Antibody variants against a stress-response A/B barrel protein

The target is a stress-response A/B barrel domain-containing protein from Bacillales: MYEHLVVFRFNEQYKPGNGEQLVQTLLALKDSIPGIVELTAGVNETEETENIHGYTLGLRVTFSDQEALRKYGPHPAHQHFVGLLEGIIENVVVVDYPVF

The starting antibody Fv, numbered sequentially along each chain, is: VH: QVQLQQWGAGLLKPSETLSLTCAVYGGSLRGYYWSWIRQPPGKGLEWIGEISHSGLADYNPSLKSRVTMSVDTSKNQFSLKVSSVTAADTAVYFCARVDNFWYDMDVWGKGTTVTVSS VL: QSVLTQPPSASGTPGQRVSISCSGSSSHDEGTLVWWYQQLPGTAPKLLIFANTMRPSGVPDRFSGSKSGTSASLAISGLRSEDEADYYCAAIDDITGAPVFGTGTKVTVL

Predicted complex (target, then binder):
């Protein structure tokens, strides 16, 4: 299996309602994109507020294999989600690793 | 940072097999996809295909019957073969890195000119 | 197979704004994303815009992308002689899943 972790940092155009919409869109990807074993997303609720560095939304996707991860990026459902970041996204950090 | 260096035979006869290699410096094949793109003289860009570090590939449907891509992880390289070439395969061939989140081609090789003689 | 149509050429004088359109079936709304690449004479393409509007680090903000539900556009404000190049849009063909490049636009600085 393969883990795909993403954290999102938004600009000043981001509002609380955006987070709810983005989380729901991300959660729906599990049923829309082949090869997703598990998917979780949520608004950052850490008490370690000095370690947030502006990143307020998290995503974890467990893929069955690397082929599933490779096909995730160009998939229309994922492209739709990426389009929702237009005008509100400042940065993303991505970590991918195998799970044995 | 990451740089791509590419090489291969530049002059071919019809029916020969085109073979190009792209080496990755300053980074790993892992975590990205790797693509070949070509540009006929005076024309636009045509995507040929992409491959993962594990050897999983997708090809342009119009070229799929003649194209094979491969990866050599021990050398940090990926390669393109185009069989049964004709004058229509004359082009500059580029290798490129594809980001796994944004799916953009964010690093390119300098190109290899391939001429198929008549 | 979708074709992304661009004007074959565009021109302007230094300091002007030039816009390049990109249209085709794969450039329509509903999550279709557009990329833009700049190709200086005799060189490889370089990523200029990704995800419709995003600039990679090192790309000046005088380059801007936009997308309306029917087409995408690249604008170059404050046009400079070094902007003379070919510009290609790109998108994912929603039928084949393969990247498709636009027909290309040659920008000339007069």
């Amino acid at each position: 299996m393969y883990e795909h972790l993403v954290v999102f940092r938004f600009n000043e155009q981001y509002k609380p309602g955006n987070g709810e919409q983005l989380v729901q869109t991300l959660l729906a990807l599990k049923d829309s994109i082949p090869g997703i074993v598990e998917l979780t997303a949520g608004v950052n609720e850490t008490e370690e507020t000095e370690n947030i560095h502006g990143y307020t939304l998290g995503l974890r996707v467990t893929f069955s294999d690397q082929e599933a991860l490779r096909k995730y990026g160009p998939h229309p459902a994922h492209q739709h989600f990426v389009g929702l970041l237009e005008g509100i996204i400042e940065n993303v950090v991505v970590v991918d690793y195998p799970v044995f | 940072q990451v740089q791509l260096q590419q090489w291969g035979a530049g002059l071919l006869k019809p029916s020969e097999t085109l073979s190009l290699t792209c080496a990755v410096y300053g980074g790993s094949l892992r975590g990205y996809y790797w693509s070949w793109i070509r540009q006929p003289p005076g024309k636009g860009l045509e995507w040929i295909g992409e491959i993962s570090h594990s050897g999983l590939a997708d090809y342009n449907p119009s070229l799929k019957s003649r194209v094979t891509m491969s990866v050599d992880t021990s050398k940090n390289q990926f390669s393109l073969k185009v069989s049964s070439v004709t004058a229509a395969d004359t082009a500059v061939y580029f290798c490129a890195r594809v980001d796994n989140f944004w799916y953009d081609m964010d690093v390119w090789g300098k190109g290899t000119t391939v001429t198929v003689s008549s | 197979q979708s074709v992304l149509t661009q004007p074959p050429s565009a021109s302007g004088t230094p300091g002007q704004r030039v816009s390049i359109s990109c249209s085709g079936s794969s450039s329509h709304d509903e999550g279709t994303l557009v990329w833009w690449y700049q190709q200086l004479p005799g060189t490889a393409p370089k990523l200029l815009i990704f995800a419709n509007t995003m600039r990679p680090s090192g790309v000046p903000d005088r380059f801007s992308g936009s997308k309306s539900g029917t087409s995408a556009s690249l604008a170059i404000s404050g046009l400079r002689s070094e902007d003379e190049a070919d510009y290609y849009c790109a998108a994912i063909d929603d039928i084949t899943g393969a990247p498709v490049f636009g027909t290309g636009t040659k920008v000339t600085v007069l």

All structures and binding changes here are computed predictions, not laboratory measurements.

1. Does VL Gly97Met, in CDR-L3, make a better binder, a worse one or an equivalent one? A better one, the prediction says. The starting design has no reliable placement on the target, whereas this variant settles with VL Met97 against target Pro74, His75 and Pro76. A long side chain probably reaches a surface that glycine cannot. This variant becomes the parent.

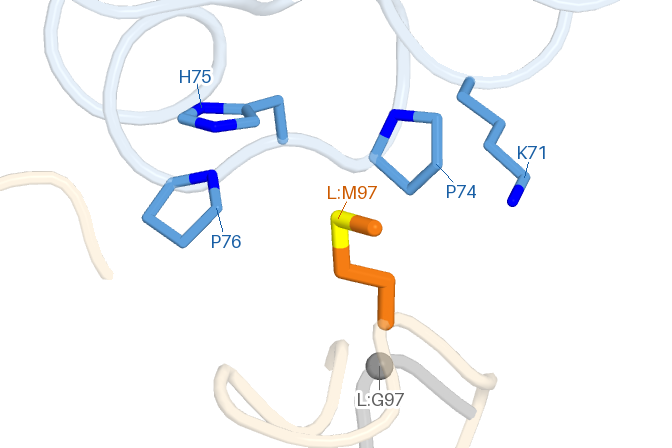
VL Gly97Met is shown with the old residue in gray, the new in orange, and target Lys71, Pro74, His75 and Pro76 in blue. Here and below, any dashes link polar atoms that lie close in one sampled model; the text counts only contacts that most of the models share.

2. Does VL Leu33Asn, in CDR-L1, strengthen or weaken the complex? It is predicted to weaken it. The leucine rests against Gln79 and Val82 on a target helix, and with asparagine the antibody's placement becomes uncertain. A polar amide is presumably a poor partner for valine. The parent stays.

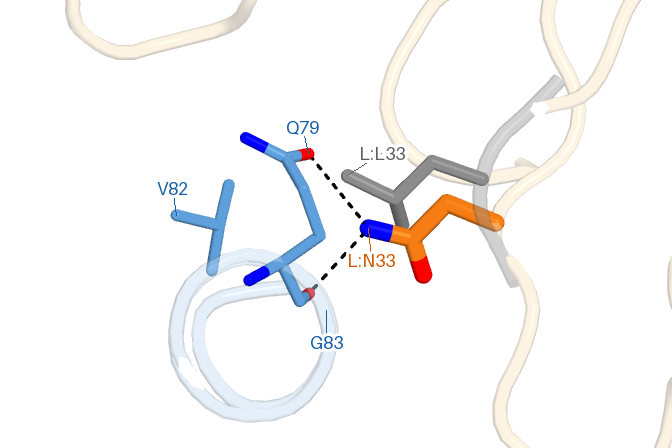
VL Leu33Asn is shown beside target Gln79, Val82 and Gly83.

3. What is your best estimate for VL Met97Gln: is binding strengthened, weakened or preserved? Roughly preserved, by the computed estimate. Glutamine only grazes target Pro74, His75 and Pro76, where methionine lies snugly. Having a side chain of about this length may matter more than close hydrophobic contact. The parent keeps methionine.

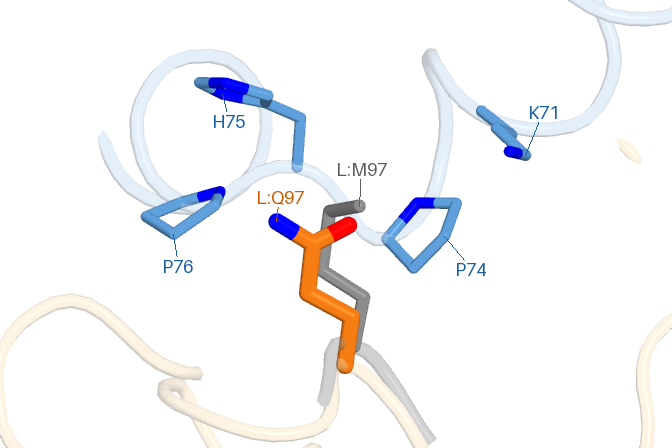
VL Met97Gln is shown near target Lys71, Pro74, His75 and Pro76.

4. Is VH Trp102Met, in CDR-H3, a better, worse or equivalent binder? Far worse, as modelled. Tryptophan covers a hydrophobic patch of target Val82, Leu85, Ile89 and Val92, and the variant has no dependable binding position. Methionine is also nonpolar, so the breadth and rigidity of the ring system seem to count. Tryptophan stays.

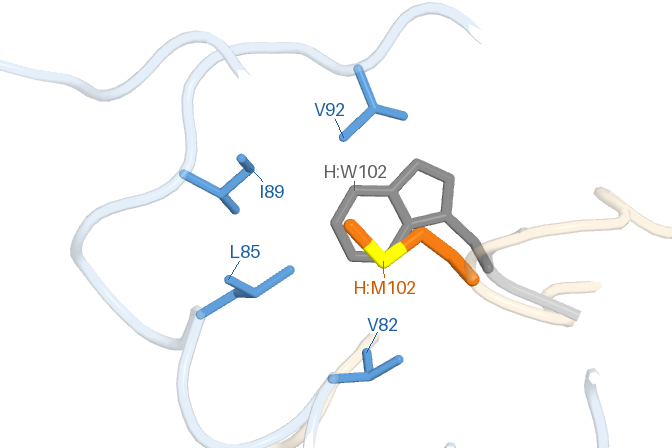
VH Trp102Met is shown with target Val82, Leu85, Ile89 and Val92.

5. Does the neighboring swap, VH Tyr103Met, strengthen or weaken the complex? It greatly weakens the predicted complex. Tyrosine lies against target Pro74, and methionine leaves the docking unresolved. Aromatic rings stack well on proline, though this contact alone may not explain so large a loss. The parent is unchanged.

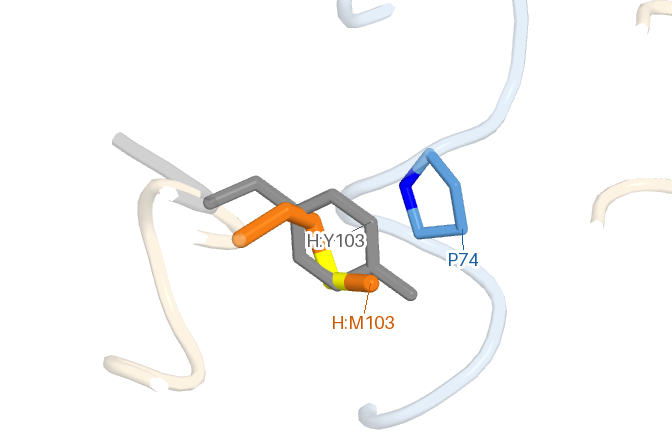
VH Tyr103Met is shown beside target Pro74.

6. Would you expect VL Leu33Asp to strengthen, weaken or preserve binding? It weakens it sharply, by this prediction. Leucine's contact with target Gln79 and Val82 again gives way to an uncertain placement. Aspartate suffers more than asparagine, plausibly because a charge is even costlier to bury than an amide. Leucine remains.

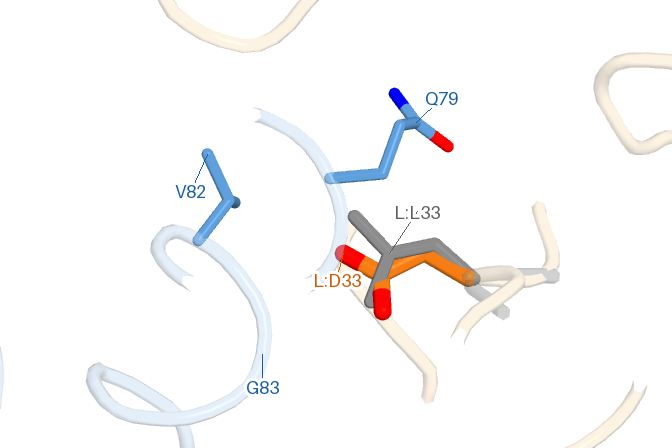
VL Leu33Asp is laid onto the parent's pose, beside target Gln79, Val82 and Gly83.

7. How does VH Phe101Tyr, in CDR-H3, compare: better, worse or equivalent? It is a far worse predicted binder. Phenylalanine nestles among target Phe8, Val92 and Val94 on the strands and Leu85 on a helix. With tyrosine, no convincing arrangement emerges, which suggests that this oily pocket lacks room or a partner for the hydroxyl. The swap is dropped.

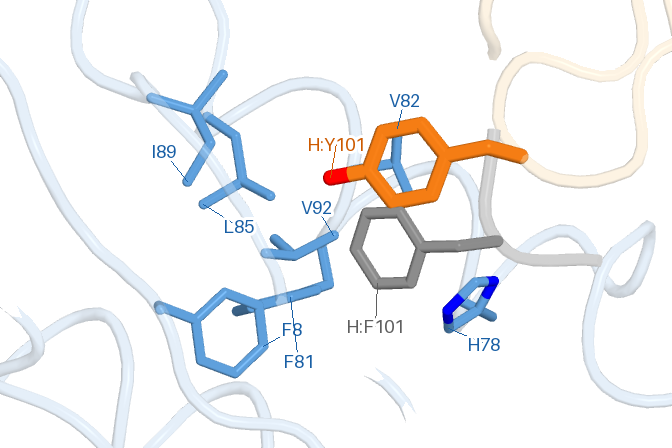
VH Phe101Tyr is shown among target Phe8, His78, Phe81, Val82, Leu85, Ile89 and Val92.

8. Does VL Thr53Ser, in CDR-L2, strengthen or weaken the complex? It strengthens it, in the model. Both residues touch target Glu86 and hydrogen-bond to it, while VL Met97 loses its contact with target Pro74. The contacts do not explain the gain. This variant is the new parent.

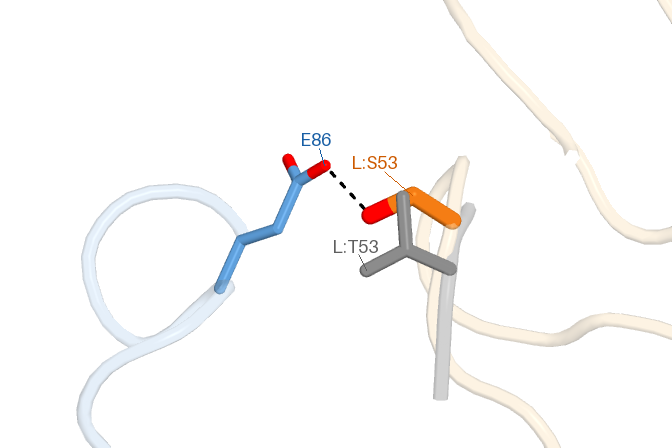
VL Thr53Ser is shown beside target Glu86.

9. What would you estimate for VL Asp29Asn, in CDR-L1: stronger, weaker or preserved binding? About the same, by this calculation. Neither residue makes lasting contact with the target, which is probably why removing the charge matters little. The parent keeps aspartate.

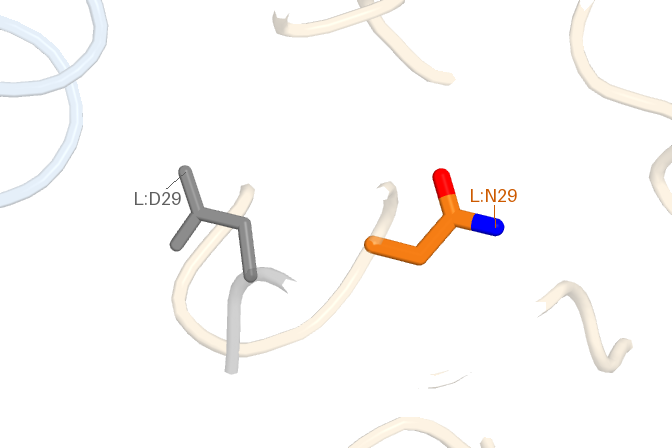
VL Asp29Asn is shown with the parent laid onto the variant's pose and no target residue close enough to draw.

10. Does VL Met54Gln, in CDR-L2, give a better, worse or equivalent binder? A worse one, as computed. Methionine leans on target Ile89, whereas glutamine touches and hydrogen-bonds to target Glu86. VL Leu33 gains contact with target Gly83, but VH Ser54 loses its hydrogen bond to target Gln66, and packing is lost between VH Phe101 and target Phe8 and between VL Ser53 and target Glu86. The new bond apparently cannot repay these losses, and methionine stays.

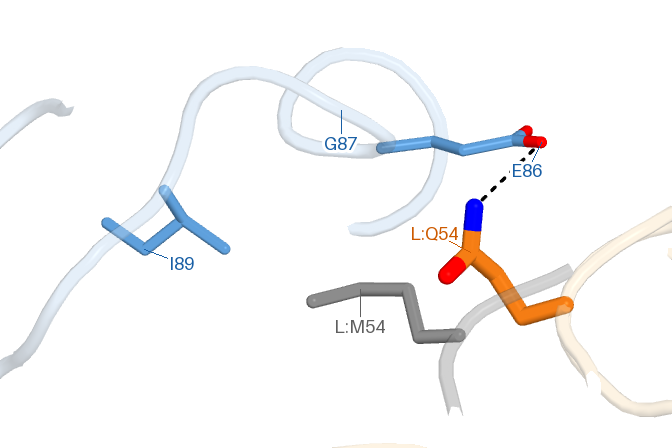
VL Met54Gln is shown with target Glu86, Gly87 and Ile89.

11. Does VL Ala51Arg, also in CDR-L2, strengthen or weaken the complex? It weakens the modelled complex. Alanine just brushes target Glu86, while arginine forms a salt bridge with it and reaches target Val82. However, VL Leu33 loses target Val82, VH Phe101 loses target Phe8, and VH Ser54 no longer bonds to target Gln66. The bulky side chain may nudge the antibody out of position. The parent stands.

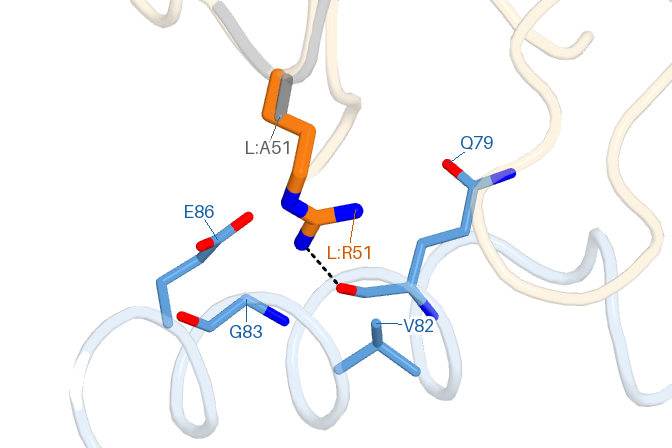
VL Ala51Arg is shown near target Gln79, Val82, Gly83 and Glu86, with the parent laid onto the variant's pose.

12. By your estimate, does VL Ile92Phe, in CDR-L3, strengthen, weaken or preserve binding? It is predicted to roughly preserve it. Either side chain sits against target Pro74 and Gln79, so this spot seems to accept both nonpolar shapes. VH Tyr103 gains target Gly73 and VL Met97 regains target Pro74, without evident benefit. Isoleucine is retained.

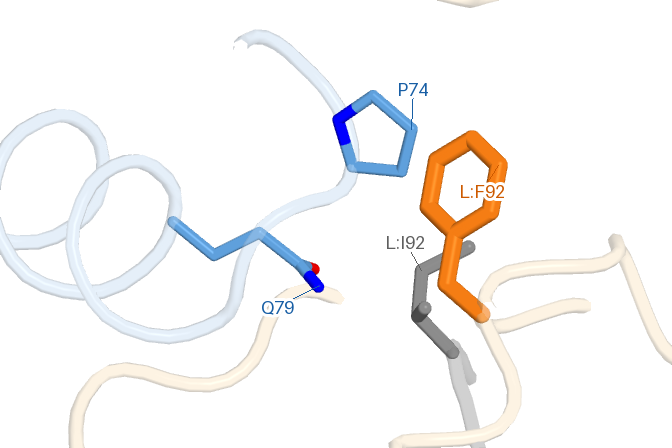
VL Ile92Phe is shown beside target Pro74 and Gln79.

13. Is VL Ala51Val a better, worse or equivalent binder? Far better, according to the prediction. Where alanine only skims target Glu86, valine fits against both it and target Val82. VL Asn52 gains a hydrogen bond to target Glu86, VL Asp94 meets target Pro76, and VL Met97 recovers target Pro74. Valine seems to fill a small gap without the disturbance that arginine brings. This variant becomes the parent.

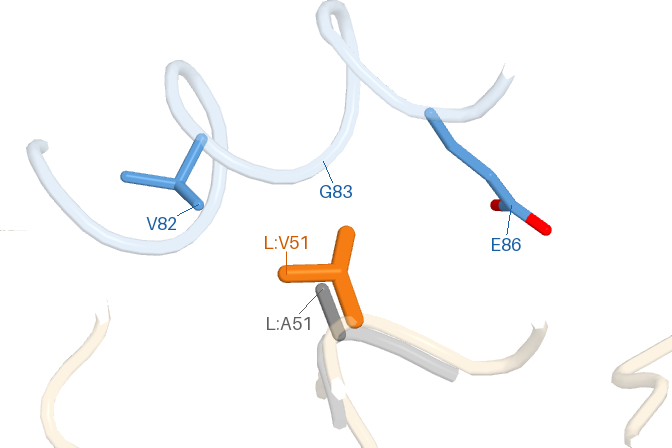
VL Ala51Val is shown with target Val82, Gly83 and Glu86.

14. Does VL Ser53Lys strengthen or weaken the complex? It is expected to weaken it. Lysine lies against target Glu86 and replaces serine's hydrogen bond with a salt bridge, but VL Asn52 loses its bond to that glutamate. VH Asp58 also leaves the like charge of target Glu67, evidently without making up the difference. Since serine outranks both threonine and lysine, a small side chain probably suits this position. Serine stays.

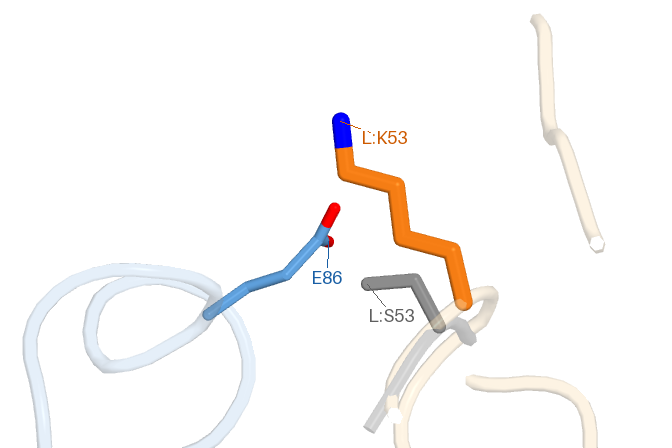
VL Ser53Lys is shown beside target Glu86.

15. What is your estimate for VH Phe101Asp: binding strengthened, weakened or preserved? Greatly weakened, by the computed estimate. Phenylalanine's close fit with target Phe8, Leu85, Val92 and Val94 gives way to glancing contacts with target His4, His78, Val82, Val92 and Val94, and VL Met97 loses target Lys71. Like the tyrosine variant, this points to a pocket that tolerates polar groups poorly. Phenylalanine remains.

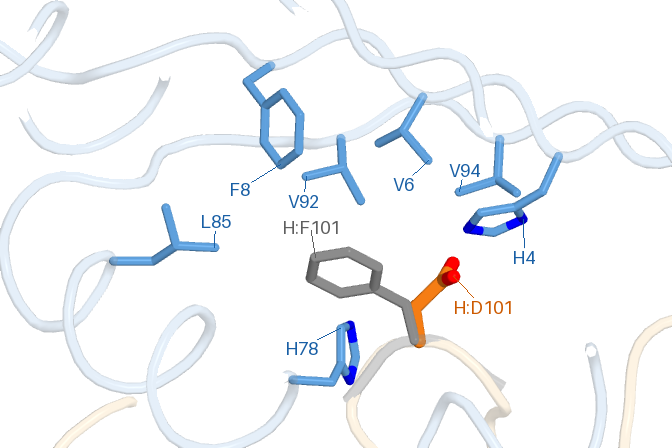
VH Phe101Asp is shown among target His4, Val6, Phe8, His78, Leu85, Val92 and Val94.

The best design carries VL Gly97Met, Thr53Ser and Ala51Val, and is predicted to bind far better than the start: VH: QVQLQQWGAGLLKPSETLSLTCAVYGGSLRGYYWSWIRQPPGKGLEWIGEISHSGLADYNPSLKSRVTMSVDTSKNQFSLKVSSVTAADTAVYFCARVDNFWYDMDVWGKGTTVTVSS VL: QSVLTQPPSASGTPGQRVSISCSGSSSHDEGTLVWWYQQLPGTAPKLLIFVNSMRPSGVPDRFSGSKSGTSASLAISGLRSEDEADYYCAAIDDITMAPVFGTGTKVTVL

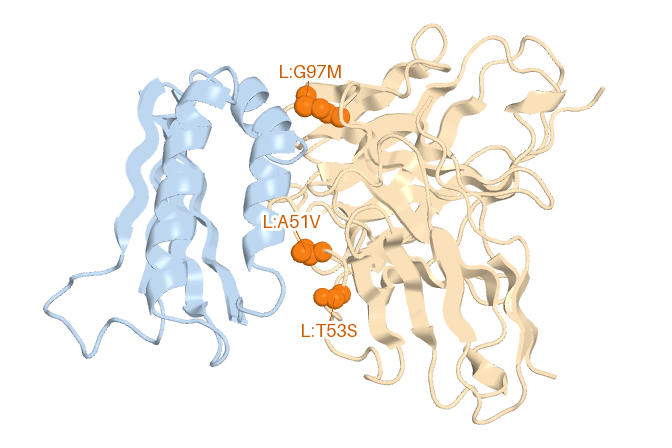
The whole final complex is shown with the target pale blue, the antibody pale orange, and side chains that differ from the start as orange spheres.

So what does this target want from a binder? The predictions favor an aromatic CDR-H3, with VH Phe101 and Trp102 on the hydrophobic surface between the target's helix and strands, and VH Tyr103 on target Pro74. Around these, they favor nonpolar VL Leu33 and Met54, a compact valine at VL 51, and a small serine at VL 53 that joins VL Asn52 in bonding to target Glu86. VL 97 accepts methionine or glutamine, and VL 92 isoleucine or phenylalanine. VH Tyr33, Glu50 and Asp58 engage target Arg70, the latter two through salt bridges, and VH Ser54 and Leu56 meet target Gln66, though no variant tests these positions.

The predictions disfavor glycine at VL 97, methionine in place of the rings at VH 102 and 103, and added polarity at VH 101, VL 33 or VL 54. They also disfavor long, positively charged side chains at VL 51 and 53, where a salt bridge to target Glu86 comes with the loss of other contacts.